# Mutating a nanobody against a Streptomyces nuclear transport factor 2 family protein

Target, a nuclear transport factor 2 family protein from Streptomyces: MTVEDFSEVTLRRQRVANDAMYAGDPEPFMAMWSRSEDVSLFGAFGPCKTGWPALSEVFRWVGGRFSNGAMRTEFEVVHAGTELAYTVGYERGELSVDGGPVGPVAIRVTQMYRAEEGQWRLIHRHGDFAPVDESPGR

Starting nanobody, numbered sequentially along the chain: QVQLVESGGGLVQVGGSLRLSCVVSGSVSSIRLMGWYRQAPGKRREMVADILSGGDTGYAGSVKGRFTISRDNAKKTSYLQMNNVKPEDTGVYYCRLISDGSYWGQGTQVTVSS

This is the structural model for those sequences.
């Protein structure tokens, strides 16, 4: 079984899933994840978790906090091997959290994917907020 | 040996249009993403638009609805159509390619004048 093309198929699905998440619907994002025990999350809005049951609880919780998202997924690194793939980039734009005013959000994001049953499935997400955008030598 | 060459930059009046082109030359494996970034003096380089190998596009909020990215796979070229330009669009526009590595063009200046 060949794996779907990472940038033609998987990353398009990722953008659709992110748009849904930031509109308050986590289900397309959750559908991209492996159901294995070795999945993990360092969440920008919450705790470090491992294993699908724990991750699914976090994704439903955090997705329920979001609305009115005008977010985009920006890629800095896109790498696909035979069994593993990863992206490094940003999820940026404007978003309402917990029903508050729409405001700017920029999350630095690393995601790792594993080839499973012909699909690239998420196995790790690390997101955080940069404190200040600094240059080397400052 | 991959080279990205931008063209089409120059002076454009507020409200006008400009089309940038980026031609990829040399041996390149599969192209995963082509993009356009810009940098104004004293500011960080920012993403403007990108297009994935399957044709899916992304835009910065400040240009959405005004700019359009496209690609011609046969010519290994990406295009940025800039419509209804504003003074804040002034800057150096860089073409980007992601394949087995990340590659940048030399930049082309766009100056929006009133």
């Amino acid at each position: 079984m060949t794996v779907e093309d990472f940038s033609e198929v998987t990353l398009r699905r990722q953008r659709v899933a992110n748009d849904a998440m930031y509109a308050g619907d986590p289900e397309p994002f959750m559908a991209m994840w492996s159901r294995s025990e070795d999945v993990s999350l360092f969440g920008a809005f919450g705790p470090c978790k491992t294993g699908w049951p724990a991750l699914s609880e976090v994704f439903r919780w955090v997705g329920g906090r979001f609305s009115n998202g005008a977010m985009r997924t920006e890629f800095e690194v896109v790498h696909a091997g035979t069994e593993l793939a990863y992206t490094v980039g940003y999820e940026r734009g404007e978003l309402s959290v917990d029903g508050g005013p729409v405001g700017p959000v920029a999350i630095r994001v690393t995601q790792m994917y594993r080839a499973e049953e012909g699909q690239w499935r998420l196995i790790h997400r690390h997101g955080d907020f940069a404190p200040v955008d600094e240059s080397p030598g400052r | 040996q991959v080279q990205l060459v931008e063209s089409g930059g120059g002076l454009v009046q507020v409200g006008g249009s400009l089309r940038l082109s980026c031609v990829v030359s040399g041996s390149v494996s599969s192209i995963r993403l082509m993009g356009w970034y810009r940098q104004a003096p004293g500011k960080r380089r920012e993403m403007v638009a990108d297009i994935l190998s399957g044709g899916d596009t992304g835009y910065a909020g400040s240009v959405k609805g005004r700019f359009t990215i496209s690609r011609d796979n046969a010519k290994k070229t990406s295009y940025l159509q800039m419509n209804n330009v504003k003074p804040e669009d002034t800057g150096v526009y860089y073409c980007r390619l992601i394949s087995d590595g990340s590659y940048w063009g030399q930049g082309t200046q766009v100056t929006v004048s009133s």

All structures and effects on binding described here come from computation, not from experiment.

## The three CDR loops

Round 1 applies M34Y/D100S/S102G to the nanobody, and predicted affinity is much lower. M34 in CDR1 and D100 and S102 in CDR3 have no stable contact with the target beforehand, and the variant has no reliable binding pose. Lost contacts cannot explain this result.

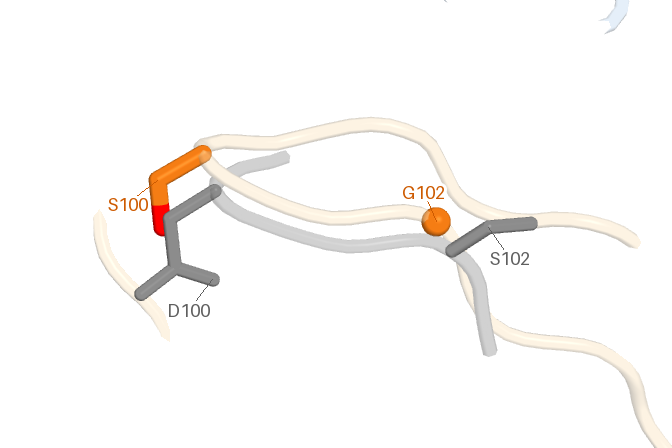
D100S and S102G, with no target residue near enough to draw; close-ups show old side chains in gray, new ones in orange and target residues in blue. In every panel, a dashed line is a polar contact in that particular model; the discussion ignores those that don't recur across predictions.

In round 2, D50Y/D56Y is predicted to diminish binding sharply. Both CDR2 aspartates form salt bridges with R15 on the target's helix, and D56 also lies against target R12. Tyrosines add bulk and remove the charge that complements these arginines, which may be why no convincing pose emerges.

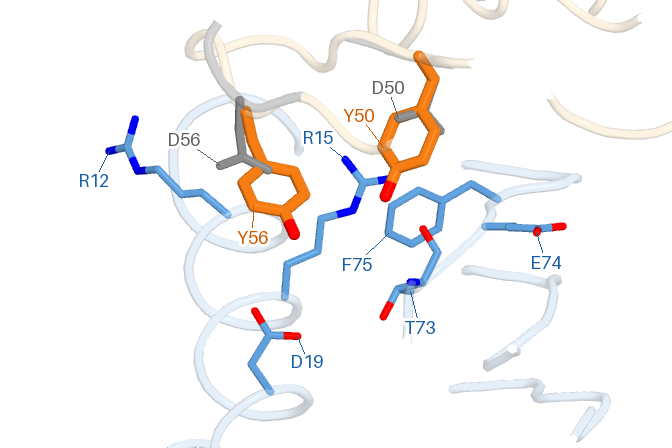
D50Y and D56Y overlaid on the parent's pose, near target R12, R15 and F75.

Round 3 tests R32F/L33Y/D100S, and predicted binding is greatly reduced. In CDR1, R32 rests against target S7, V78 and A80 and hydrogen-bonds to the backbone of the latter two, while L33 contacts target F75. Phenylalanine cannot donate those bonds, and tyrosine may crowd the leucine's site, though the variant's placement is too uncertain to tell.

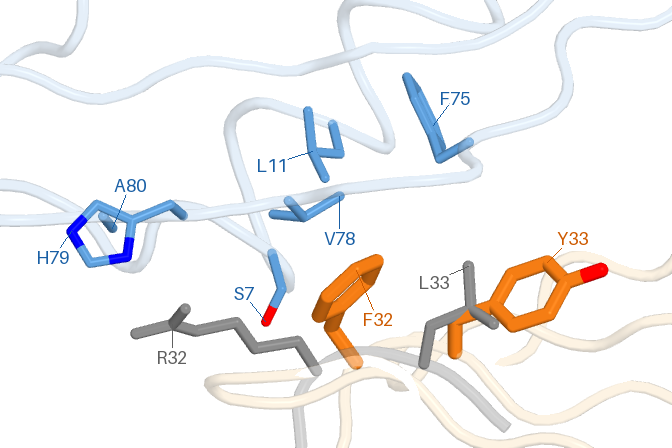
R32F and L33Y near target S7, F75, V78 and A80.

With R32K/D100S/S102G in round 4, predicted affinity is again far lower, and the pose is unresolved. Lysine keeps the charge of R32 but has fewer donors for the target's backbone. D100S recurs from rounds 1 and 3, making it a suspect, although never in isolation.

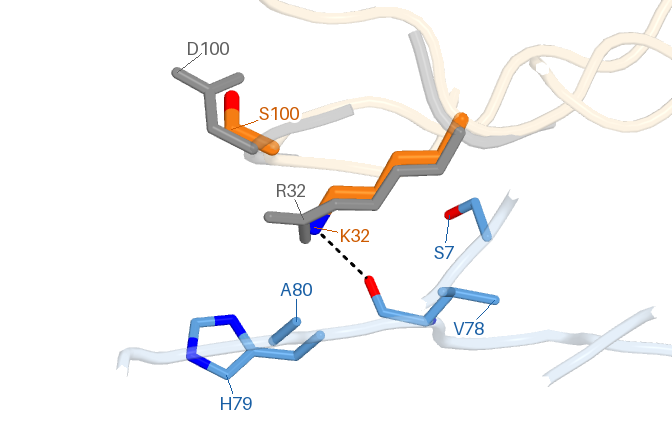
R32K and D100S beside target S7, V78, H79 and A80.

Round 5 introduces D56I/Y59R in CDR2, and predicted binding is strongly reduced. Isoleucine cannot keep the salt bridge from D56 to target R15, and arginine replaces a tyrosine that grazes target R72. A more positive loop plausibly suits these arginines poorly, and the model finds no dependable pose.

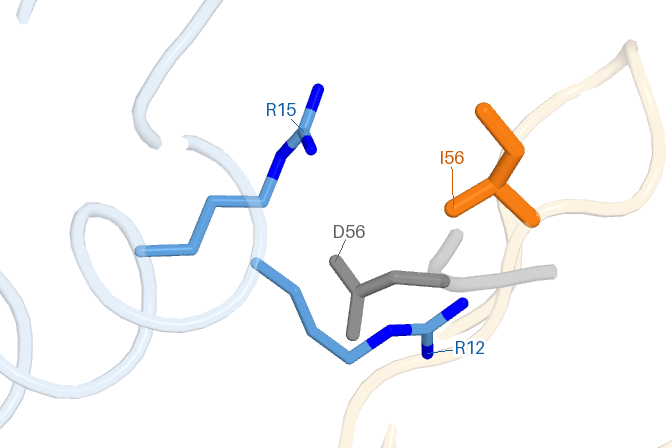
D56I next to target R12 and R15.

## CDR1 and the target's strand

In round 6, R32K/L33I is predicted to boost binding. K32 still contacts target S7 and V78 and bonds to the V78 backbone, but gives up target A80. I33 takes over the leucine's hydrophobic contact with target F75, and the nanobody's L52 newly meets target R12. The branched isoleucine may seat the loops better, but neither mutation is tested alone. Lysine is evidently acceptable here, which adds to the suspicion of the CDR3 changes in round 4. This variant becomes the parent sequence.

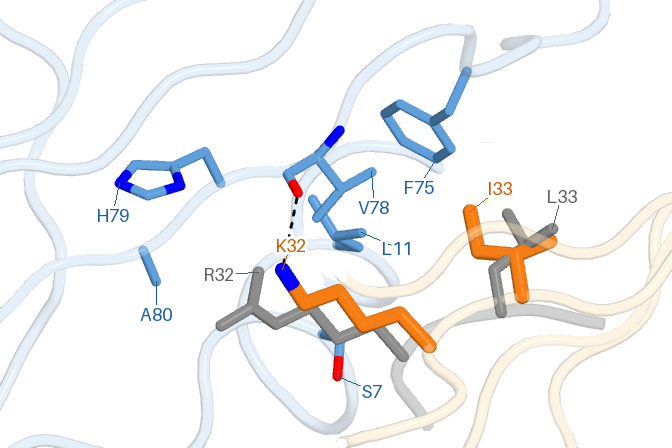
R32K and L33I with target S7, F75, V78 and A80.

Round 7 tries K32R/D100Y, and predicted affinity is much lower, with no trustworthy pose. Arginine replaces the lysine at target S7 and V78, a site it already occupied in the starting design. That points tentatively to D100Y, although the aspartate has no lasting target contact to explain the loss.

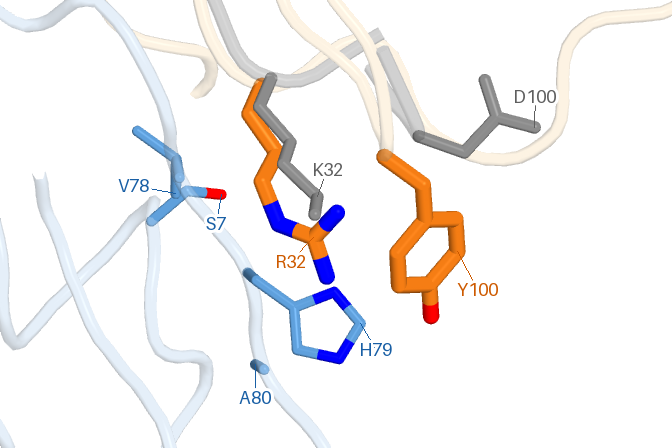
K32R and D100Y near target S7, V78, H79 and A80.

## CDR2 and its neighbors in the binding site

D50A/S53R/Y59E, in round 8, is predicted to diminish binding greatly. Alanine removes the salt bridge from D50 to target R15, and a long arginine replaces the serine that hydrogen-bonds to target S7. Glutamate could in principle pair with target R72, which Y59 only brushes, but no credible complex appears.

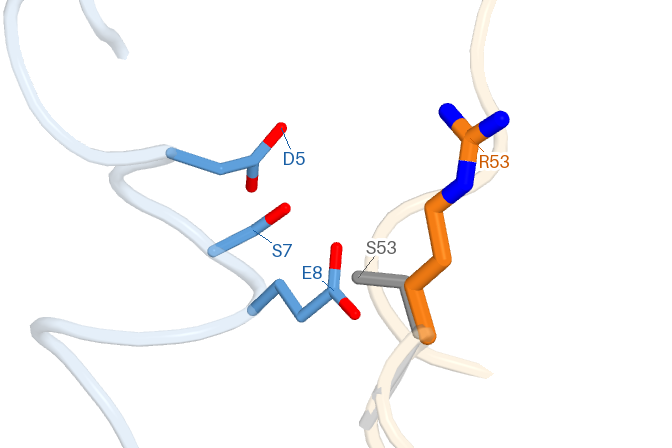
S53R overlaid on the parent's pose, near target D5, S7 and E8.

For K32H/I33Y/G55D in round 9, predicted binding is severely reduced and the pose is uncertain. The shorter histidine may miss the lysine's bond to the target V78 backbone, and tyrosine at 33 may be too large beside target F75, as in round 3. G55 has no stable contact, but aspartate could restrict its backbone.

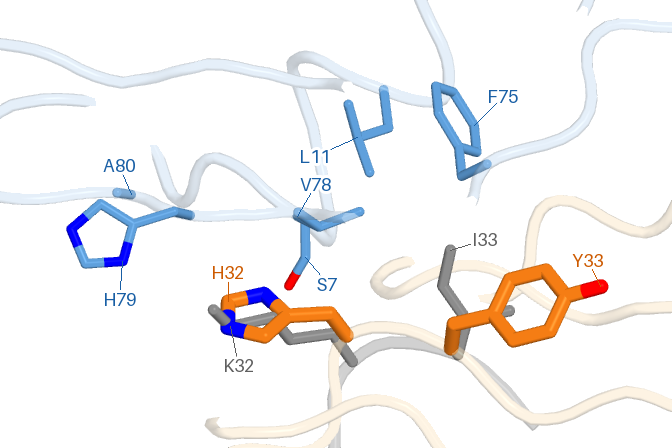
K32H and I33Y overlaid on the parent's pose, beside target S7, F75 and V78.

Round 10 brings S53D/G58L/I98V, and predicted affinity is far lower. Aspartate replaces the serine bonded to target S7, putting negative charge near target E8. Leucine adds bulk where G58 skims target R15, and valine shortens the CDR3 side chain lying on target F75, E76 and V78. Without a reliable pose, these possible costs cannot be separated.

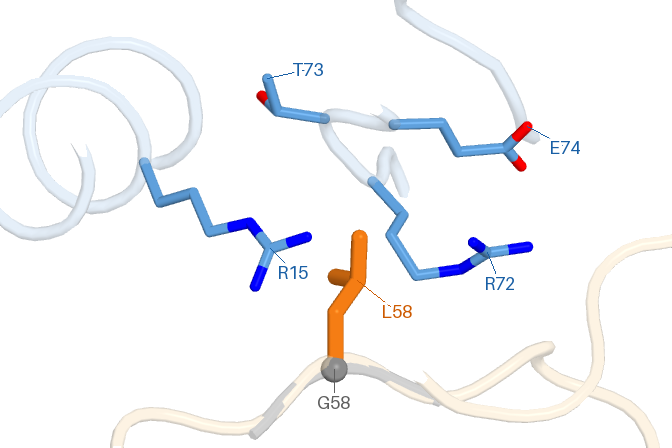
G58L overlaid on the parent's pose, among target R15, R72, T73 and E74.

Round 11 combines K32H/S53Q/D56Q, and predicted binding is reduced. H32 stays against target S7 and V78 but trades the V78 backbone bond for one to S7. Q53 loses the serine's bond to target S7 and leans on target E8, while Q56 keeps the contact with target R12. The nanobody's D50 gains a salt bridge to target R72, apparently too little to compensate.

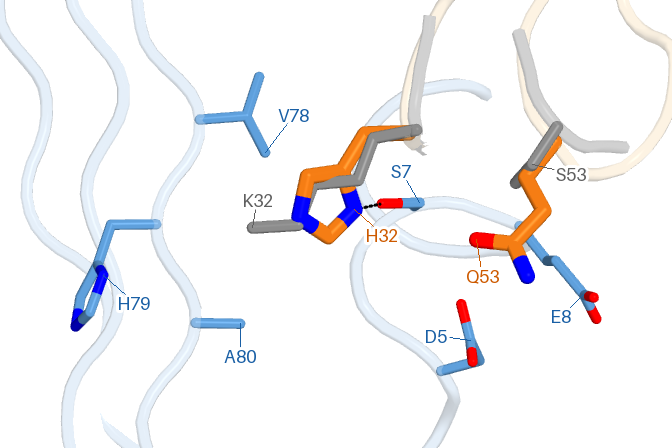
K32H and S53Q near target S7, E8 and V78.

Predicted affinity is lower with S53T/T57N/Y59N in round 12. Although threonine keeps a hydroxyl, T53 rests on target E8 and no longer bonds to target S7. N57 loses the threonine's faint contact with target R15, N59 remains marginal at target R72, and L52 leaves target R12. These small losses may add up.

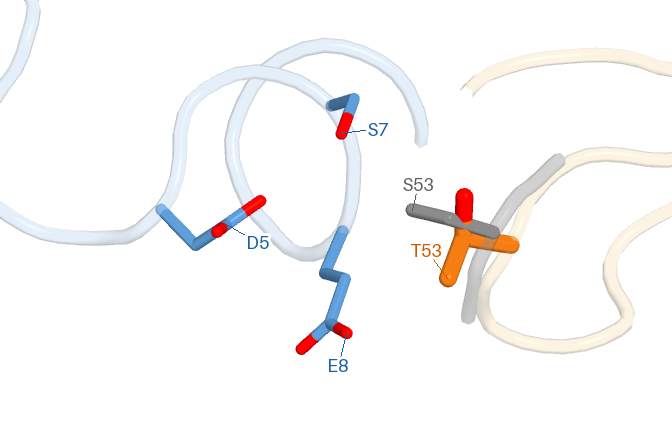
S53T beside target D5, S7 and E8.

In round 13, I33A/D56E/I98Y is predicted to diminish binding heavily, leaving no clear pose. Both isoleucines contact target F75, so shrinking one and enlarging the other probably spoils the fit around that ring. D56E keeps its charge beside target R12 and is chemically the mildest change.

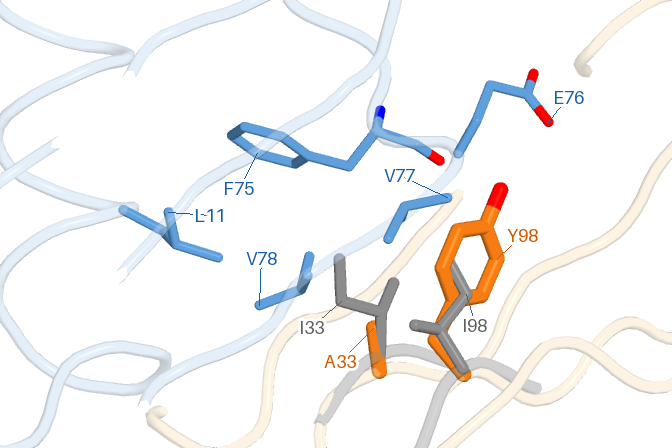
I33A and I98Y overlaid on the parent's pose, around target L11, F75, E76 and V78.

Round 14 tests G54D/Y59R, and predicted binding is greatly reduced. G54 lies just within reach of target E8, and Y59 of target R72, so each mutation brings like charges together. Repulsion is a reasonable guess, though the variant cannot be placed with confidence.

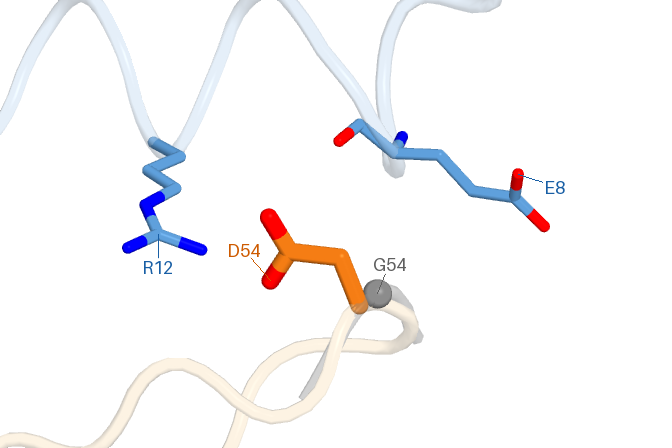
G54D near target E8 and R12.

## CDR3 and target E76

With G58P/R96K/S99N in round 15, predicted affinity is much lower and no pose is dependable. R96 lies against target E76, forming a salt bridge and bonding to its backbone; lysine keeps the charge but changes the geometry. G58 and S99 only graze target R15 and V78, respectively, though proline could distort the CDR2 backbone.

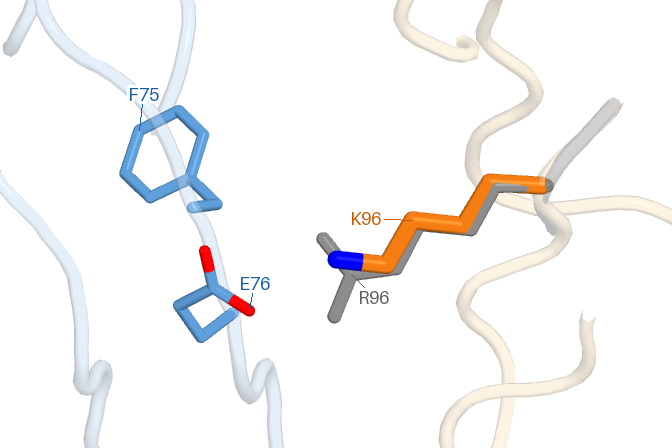
R96K overlaid on the parent's pose, beside target F75 and E76.

Round 16 applies S53G/R96K/I98M, and predicted binding is reduced. K96 preserves the arginine's interactions with target E76, suggesting that lysine alone does not account for round 15. G53 loses the bond to target S7, and M98 keeps target F75 and E76 but leaves V78. K32 also loses its bond to the target V78 backbone. These losses seem to outweigh a new bond from S102 to the target E76 backbone.

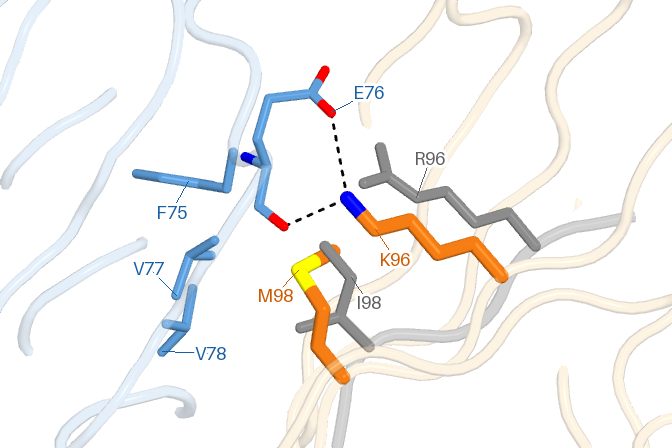
R96K and I98M along target F75, E76, V77 and V78.

## CDR2 and the target's helix

In round 17, D56P/T57Y/S102G is predicted to boost binding greatly. Where T57 only brushed target R15, Y57 lies against target L11, R15 and F75. Its hydroxyl bonds to the L11 backbone, and its own backbone bonds to R15. P56 replaces the aspartate's packing on target R12 with a hydrogen bond from its backbone. G102 turns a slight contact with target E76 into a backbone-to-backbone bond.

The pose shifts as well. Framework Y37 and R44 reach target E74, the latter through a salt bridge, and L52 leaves target L11 and gains E8. The D50 salt bridge to target R15 and the S53 bond to target S7 disappear, so neither is indispensable. The tyrosine's fit between helix and strand is an attractive explanation, but the mutations share the credit. All three enter the parent sequence.

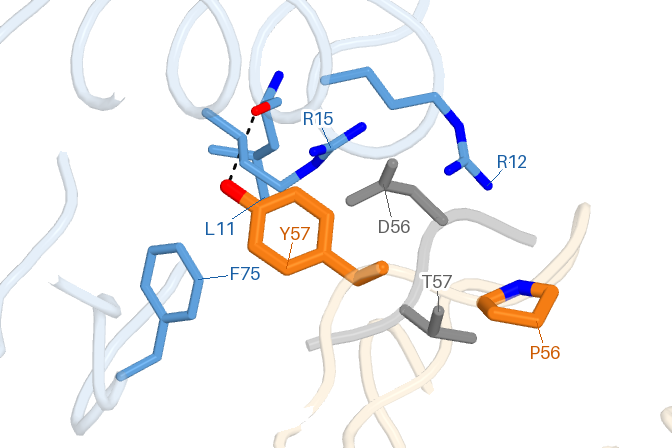
D56P and T57Y with target L11, R12, R15 and F75.

Round 18 tries D50I/Y57E, and predicted affinity is far lower, with no reliable pose. D50 now has only a glancing contact with target T73, whereas Y57 has the extensive contacts just described. Glutamate might pair with target R15 but cannot replace the ring against target L11 and F75. That is the likelier cause, although D50I may contribute.

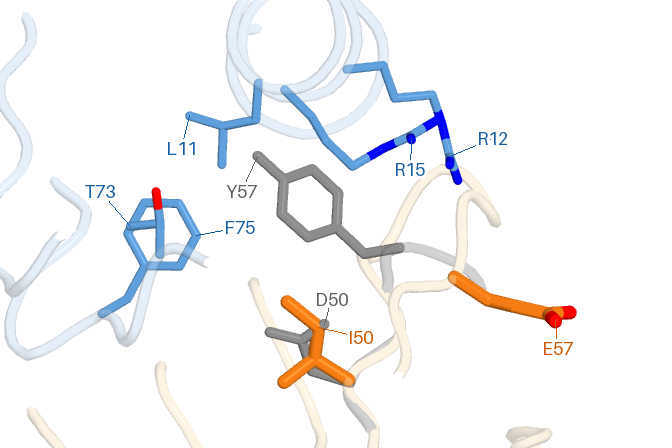
D50I and Y57E overlaid on the parent's pose, near target L11, R15, T73 and F75.

## The whole interface

The best design comes from round 17 and carries R32K/L33I/D56P/T57Y/S102G. Its interface is modelled with confidence, and its predicted affinity is much higher than that of the starting nanobody.

Final sequence: QVQLVESGGGLVQVGGSLRLSCVVSGSVSSIKIMGWYRQAPGKRREMVADILSGGPYGYAGSVKGRFTISRDNAKKTSYLQMNNVKPEDTGVYYCRLISDGGYWGQGTQVTVSS

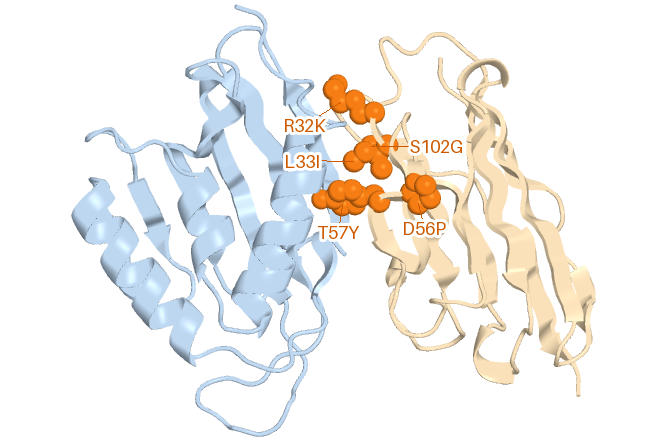
The final complex, with the target in pale blue, the nanobody in pale orange and the side chains that differ from the start as orange spheres.

The predictions favor a binder that covers the target's hydrophobic L11, F75 and V78, using tyrosine at nanobody position 57 and isoleucines at 33 and 98. Along the target's strand, they favor positive side chains: K32 bonding to the V78 backbone, R96 pairing with E76, and R44 with E74. The nanobody's D100, initially without stable contacts, ends up bonding to target H79 and the V78 backbone, and every variant that replaces it has much lower predicted affinity.

In CDR2, the predictions favor compact residues at 53 to 56, whose backbone bonds to target E8 and R12, with the S53 side chain also bonding to E8. They disfavor combinations that put tyrosine at 33 or 98, replace S53, remove the Y57 ring, or add like charges beside target E8 or R72. Because every round changes several residues, these preferences are inferences from combinations.